Binding a charged helix and loop on a bacterial flavodoxin-like protein

This site on a bacterial flavodoxin-like fold domain-containing protein mixes opposite charges with a modest nonpolar surface. Arginines and glutamates lie around a leucine, an alanine, a pair of glycines and a tyrosine, and a binder has to accommodate them together. Structures and outcomes here are computed rather than measured, so every effect on binding is at best a plausible prediction.

Target sequence: MRKLMVIDACMRDEASRTRRILAPLVAELEKRYEIETVRLDGEDYSSVGRRVLAERSGGYVPEETVALARRLAAADRIVIAAPFWDMSFPAILKVFIENMSLYNITFKDSGTHFEGLCRSEKVLYITTRGMDVHTGDPLEAATPYLKALSALWGWGEVITVAAENLDYSTPEEIDAKIAAAVREGLGICQDF

Starting minibinder, 64 residues: MEELREILLNEDMSPQERMQEAFRYLHYNGLKEEYEEEYDMLIEAVVNGEDLEEALERIAEAMQ

Folding the sequences together gives this model.
């Protein structure tokens, strides 16, 4: 069975609007994929700082980190769920990315450029935006970042599904926007 | 004899292998805080490009 990794960067439990879009899509994808979900709200990842960089230069990366990076690189598809924070996503997602960015696992140096080693050909990025910021707007900085990361890692096409302007919407409007995002996402899932 | 010190002085391993095993030992046993001085000396040896064998011996001596 093909493998799919969900990277869940939602910091709220049941209140997460982004998880409300994610859950139906995961249920649909579970029909065709073996799904592994990595939740980032458990605080299991440390920043890659001076000490961690020195450990890497000294030849050591923890075995559990290497193993996760290998599964991430081997996943046939990627789903990222993250609320829209500070024109991008929660910082823990970047911390996770830096922990997974390992030579000869997610990318390699070909001598003239970096080449991606990840198997995935598509990334589904699911977000909710409090502001009236649309995918592709100059202020929407998360999708461009993920496209750049995909070029580095070889993750393929980045497809964004968003519900927007939620901070200025009534509860009924929020529900409708989430339902519309779910319908869009389910359409994407049919050939994901 | 402390297990960390035994790793640092293990002549059956190259200096590079000893460095890796020392970092591994401190990580899996949750000892980076307890051995903070030794851990920081290991870090600085890598950062400064020190001769690894000399650095490992110096750290082991400091653990007396």
């Amino acid at each position: 069975m093909r493998k799919l990794m969900v990277i869940d960067a939602c910091m709220r439990d049941e209140a997460s609007r982004t998880r409300r879009i994610l859950a139906p899509l995961v249920a649909e994808l579970e029909k065709r994929y073996e799904i592994e979900t990595v939740r980032l709200d458990g605080e299991d990842y440390s920043s890659v700082g001076r000490r961690v960089l020195a450990e890497r230069s000294g030849g050591y990366v923890p075995e559990e980190t290497v193993a996760l990076a290998r599964r991430l690189a081997a996943a046939d598809r990627i789903v990222i769920a993250a609320p829209f924070w500070d024109m991008s996503f929660p910082a823990i997602l970047k911390v996770f990315i830096e922990n997974m960015s390992l030579y000869n696992i997610t990318f390699k140096d070909s001598g003239t450029h970096f080449e991606g080693l990840c198997r995935s050909e598509k990334v589904l990025y699911i977000t909710t935006r409090g502001m009236d910021v649309h995918t592709g707007d100059p202020l929407e900085a998360a999708t461009p970042y993920l496209k750049a990361l995909s070029a580095l890692w070889g993750w393929g096409e980045v497809i964004t599904v968003a519900a927007e302007n939620l901070d200025y919407s009534t509860p009924e409007e929020i529900d409708a926007k989430i339902a519309a995002a779910v319908r869009e996402g389910l359409g994407i899932c049919q050939d994901f | 004899m402390e297990e960390l010190r035994e790793i640092l002085l293990n002549e059956d391993m190259s200096p590079q292998e000893r460095m890796q095993e020392a970092f591994r030992y401190l990580h899996y046993n949750g000892l980076k805080e307890e051995y903070e001085e030794e851990y920081d000396m290991l870090i600085e040896a890598v950062v400064n490009g020190e001769d690894l064998e000399e650095a490992l011996e110096r750290i082991a001596e400091a653990m007396q």

The binder's helix 3 lies along the target helix bearing Arg50, Arg51 and Ala54, while its helix 2 faces the loop around target Tyr60. All edits are to the binder, and residues numbered 50 or above belong here to the target. Each candidate is compared with the working design, the best so far.

1. Ile43 to Val with Val47 to Met ranks higher. In helix 3, Val43 keeps the packing against target Arg51 and Ala54. Val47 only grazes Ala54, whereas the longer Met47 lies against Arg50, Leu53 and Ala54, and this added nonpolar contact probably helps. Both edits are kept.

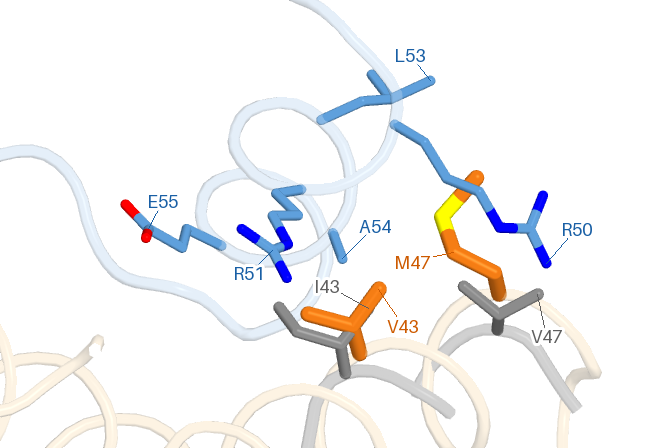
Ile43 to Val and Val47 to Met, with old side chains gray, new ones orange, and target Arg50, Arg51, Leu53, Ala54 and Glu55 blue. These views use one predicted model apiece and draw its polar contacts as dashes; the text goes by what most predictions agree on, which may be fewer bonds.

2. Tyr28 to Glu and Glu44 to Asp together rank higher. Position 28, in helix 2, trades hydrogen bonds with target Glu63 and Glu64 for one with Tyr60, while Asp44 keeps the salt bridge to Arg50. The contacts do not readily explain the gain, since Glu28 sits near the like-charged Glu63 and binder Arg24 loses its bridge to that residue. Both edits carry forward.

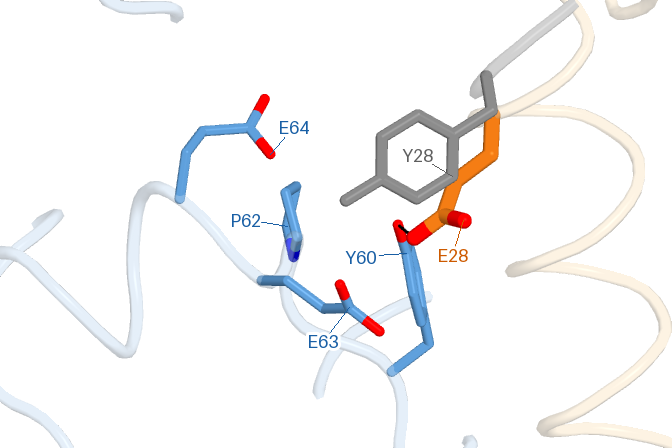
Tyr28 to Glu beside target Tyr60, Pro62, Glu63 and Glu64.

3. With His27 to Asn and Tyr39 to Ala, the candidate ranks far lower. Asn27 stays against target Tyr60, leaves Pro62 and hydrogen-bonds to Glu55. Ala39, in helix 3, gives up the tyrosine's packing against Arg51 and Glu55 and its hydrogen bond to Glu55, plausibly the greater cost. Neither edit is kept.

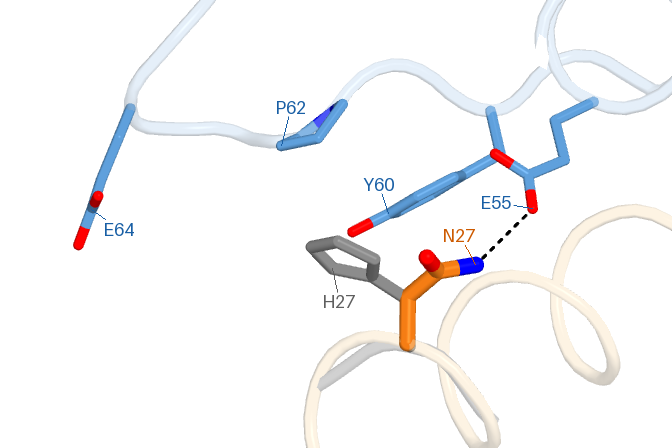
His27 to Asn beside target Glu55, Tyr60, Pro62 and Glu64.

4. Arg24 to Tyr plus Lys32 to Arg ranks far lower and is dropped. Position 24 still rests on target Tyr60, and position 32, in a binder loop, still forms a salt bridge with Glu55. The contacts leave the fall unexplained.

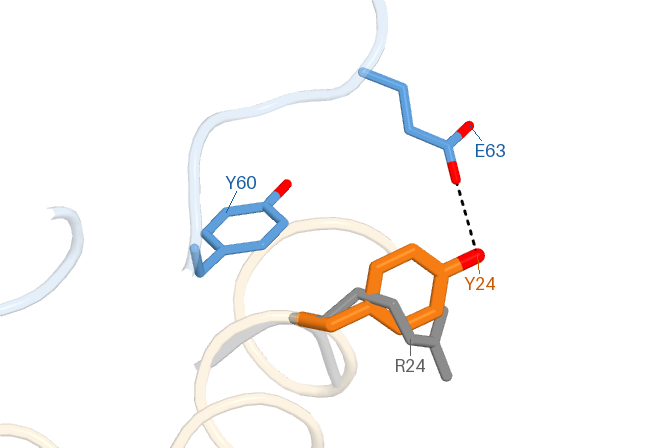
Arg24 to Tyr near target Tyr60 and Glu63.

5. The candidate with Gln16 to Asn and Asp44 to Val ranks far lower. The shorter amide in helix 2 loses its hydrogen bond to the backbone of target Gly58, and uncharged valine cannot pair with Arg50. Either loss could matter, and the working design stands.

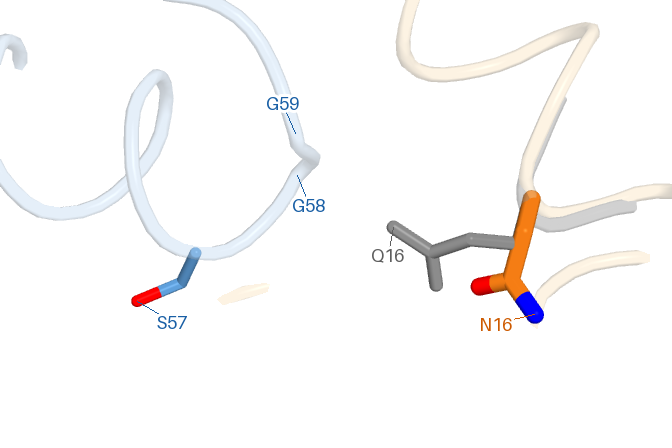
Gln16 to Asn near target Ser57, Gly58 and Gly59.

6. Gln20 to Met with Glu36 to Gly ranks about the same. Met20 still lies against target Gly59 and Tyr60, without the backbone hydrogen bonds, and Gly36 gives up a salt bridge to Arg51. Those bonds may be dispensable, or a restored bridge from binder Arg24 to Glu63 may compensate. The edits are not adopted.

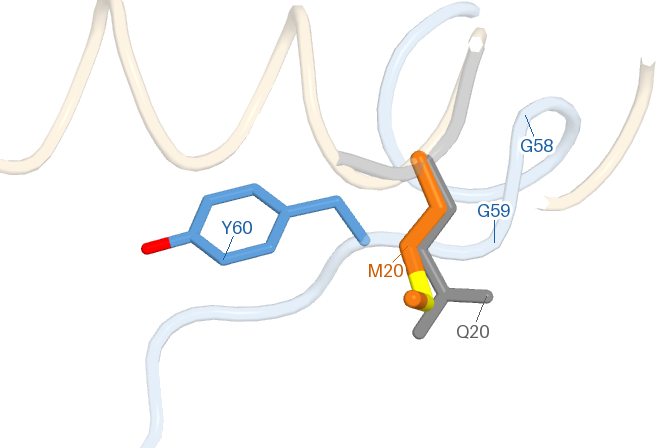
Gln20 to Met beside target Gly58, Gly59 and Tyr60.

7. Changing Phe23 to Leu and Met47 to Gln puts the candidate far lower. In the working design, Phe23 spans target Ala54, Glu55, Gly58 and Tyr60, and Met47 reaches Leu53. A smaller side chain and a more polar one might weaken that packing, but the binder cannot be placed reliably, so its new contacts are unknown. Both edits are discarded.

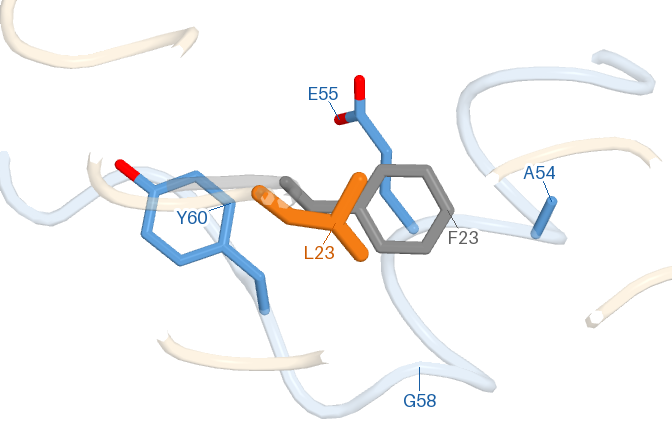
Phe23 to Leu with target Ala54, Glu55, Gly58 and Tyr60.

8. Glu28 to Tyr with Met47 to Gly ranks lower and is set aside. Neither new residue keeps a stable hold on the target, so the hydrogen bond to Tyr60 and the packing against Arg50, Leu53 and Ala54 both disappear. This fits a useful role for methionine without isolating it.

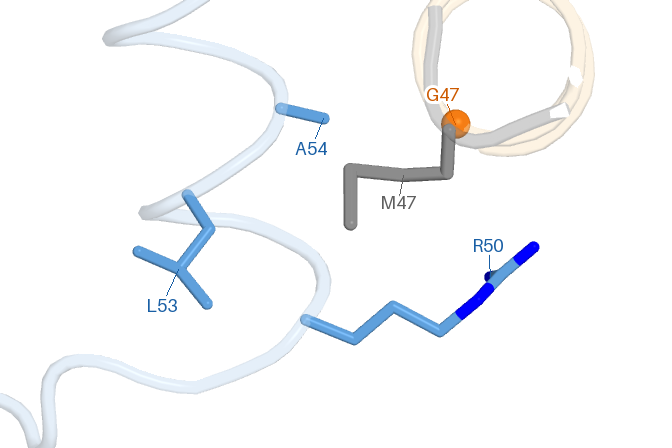
Met47 to Gly near target Arg50, Leu53 and Ala54.

9. After Phe23 to Tyr and Val46 to Ala, the design ranks far lower. Tyr23 keeps most of the ring's contacts but loses target Gly58. Ala46, in helix 3, only brushes Ala54, where valine fits against both Ala54 and Ser57. The added hydroxyl or the thinner packing could be responsible, and neither edit stays.

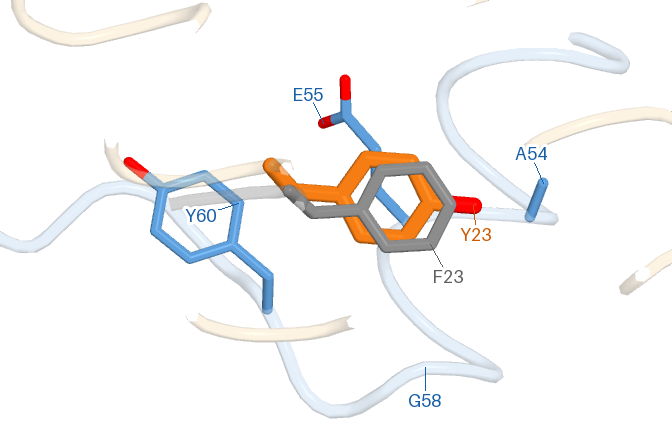
Phe23 to Tyr with target Ala54, Glu55, Gly58 and Tyr60.

10. Tyr39 to Asp and Asn48 to Asp rank far lower and are dropped. Asp48 turns a marginal contact with target Arg50 into a salt bridge, and Asp39 pairs with Arg51. However, the ring's packing is gone, Asp39 sits near the negative Glu55, and binder Glu36 loses Arg51. These costs apparently outweigh the new charge pairs.

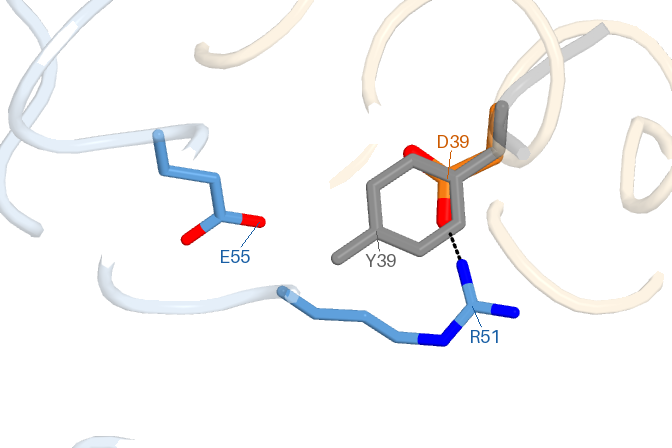
Tyr39 to Asp beside target Arg51 and Glu55.

11. Pairing Arg24 to Gln with Asp44 to Gly gives a lower rank. Gln24 still touches target Tyr60, but Gly44 forfeits the bridge to Arg50 and may also loosen helix 3, as glycine often does. The working design is unchanged.

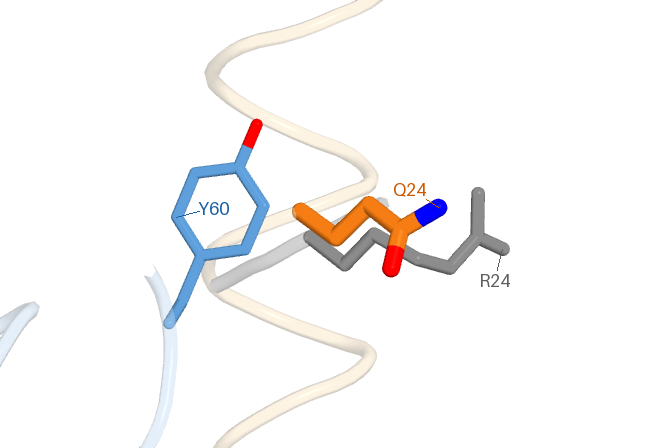
Arg24 to Gln beside target Tyr60.

12. His27 to Asp with Glu38 to Gln ranks higher. Asp27 leaves target Pro62 but stays against Tyr60 and takes over the hydrogen bond to it from binder Glu28. A carboxylate is a good acceptor for a tyrosine hydroxyl, which may explain the gain. Position 38 has no lasting target contact before or after, though it could act indirectly. Both edits join the working design.

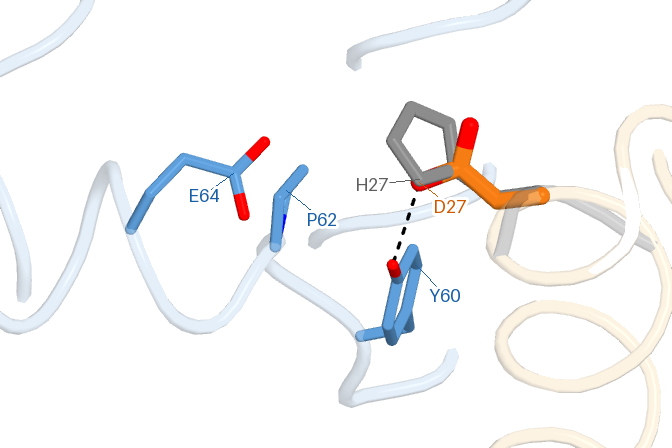
His27 to Asp near target Tyr60, Pro62 and Glu64.

13. With Asp40 to Gln and Val46 to Phe, the candidate ranks far lower. The salt bridge from position 40 to target Arg51 becomes a hydrogen bond. Phe46 adds contact with Gly58, while binder Tyr39 loses its packing against Glu55. Lost charge or excess bulk may be the cause, and neither edit is retained.

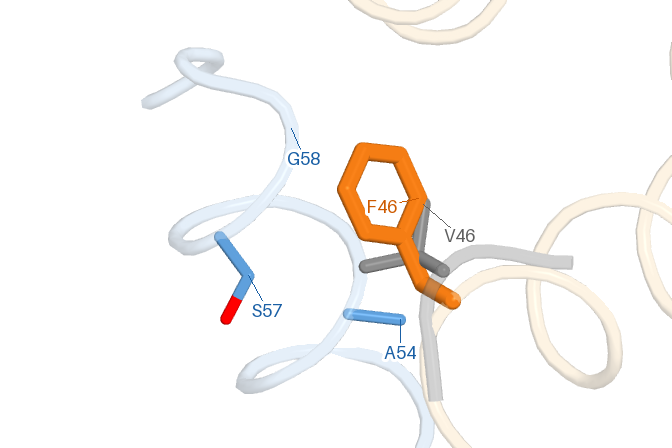
Val46 to Phe beside target Ala54, Ser57 and Gly58.

14. Asp27 to Trp plus Val46 to Trp ranks far lower and is discarded. Large rings replace the small side chains that meet target Tyr60, Ala54 and Ser57. Crowding is plausible, but no trustworthy arrangement of the complex emerges to show it.

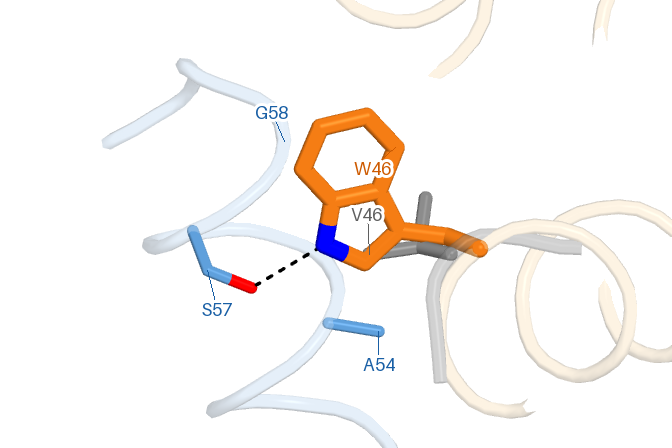
Val46 to Trp with target Ala54, Ser57 and Gly58.

15. Val46 to Thr and Met47 to Asp together rank lower. Threonine keeps valine's contacts, while Asp47 gains a salt bridge to target Arg50 and loses Leu53 and Ala54. This patch seems to prefer nonpolar partners, and the working design stands.

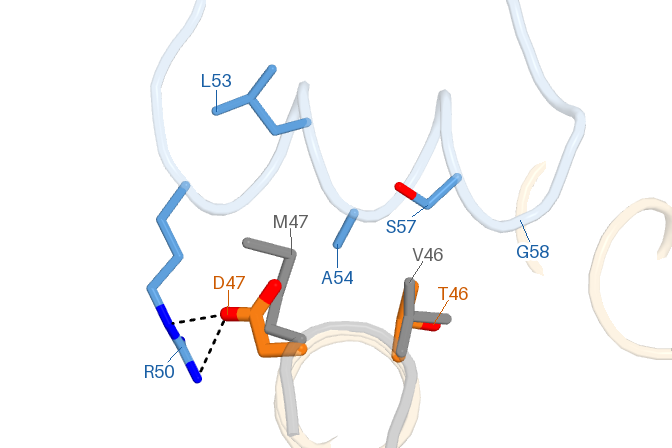
Val46 to Thr and Met47 to Asp with target Arg50, Leu53, Ala54, Ser57 and Gly58.

16. The candidate with Gln20 to Asn and Asp27 to Trp ranks far lower. Asn20 keeps its packing but swaps a hydrogen bond to target Gly59 for a backbone-to-backbone one with Gly58. Trp27 reaches Pro62 and cedes the Tyr60 hydrogen bond to binder Glu28. Binder Val46 also loses Ser57, suggesting a shifted fit. Neither edit is kept.

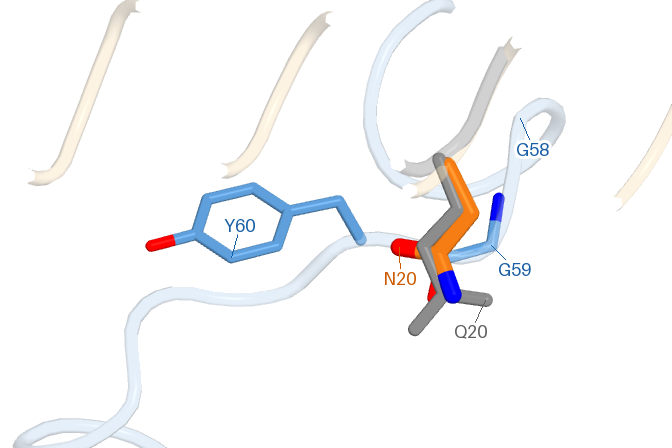
Gln20 to Asn beside target Gly58, Gly59 and Tyr60.

The best design is candidate 12, which ranks far higher than the start and carries Asp27, Glu28, Gln38, Val43, Asp44 and Met47.

Final sequence: MEELREILLNEDMSPQERMQEAFRYLDENGLKEEYEEQYDMLVDAVMNGEDLEEALERIAEAMQ

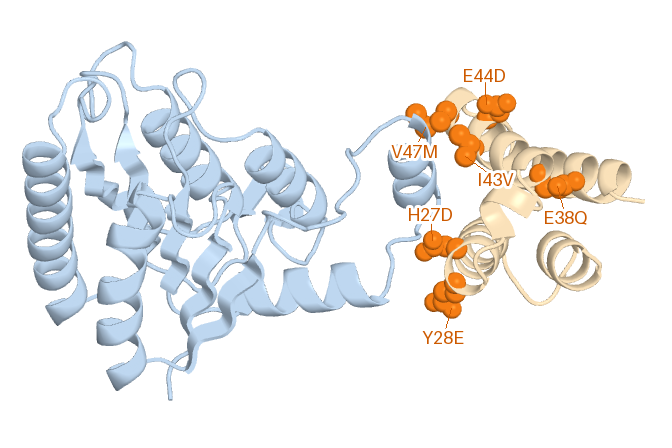
The final complex, with the target pale blue, the binder pale orange, and side chains that differ from the start as orange spheres.

Because all edits come in pairs, preferences at single positions are inferences. The predictions favor a nonpolar center on the binder: Phe23 across target Ala54, Glu55 and Tyr60, Tyr39 against Arg51 and Glu55, compact valines at 43 and 46, and a long Met47 reaching Leu53. Around it, they favor acids at binder positions 40 and 44 for the target arginines, and a small acceptor such as Asp27 for Tyr60. Binder Lys32 pairs with Glu55, while Gln20 and Glu36 appear more open to change. The predictions argue against large rings at 27 or 46, replacing Phe23 or Tyr39, and giving up nonpolar packing for an extra salt bridge.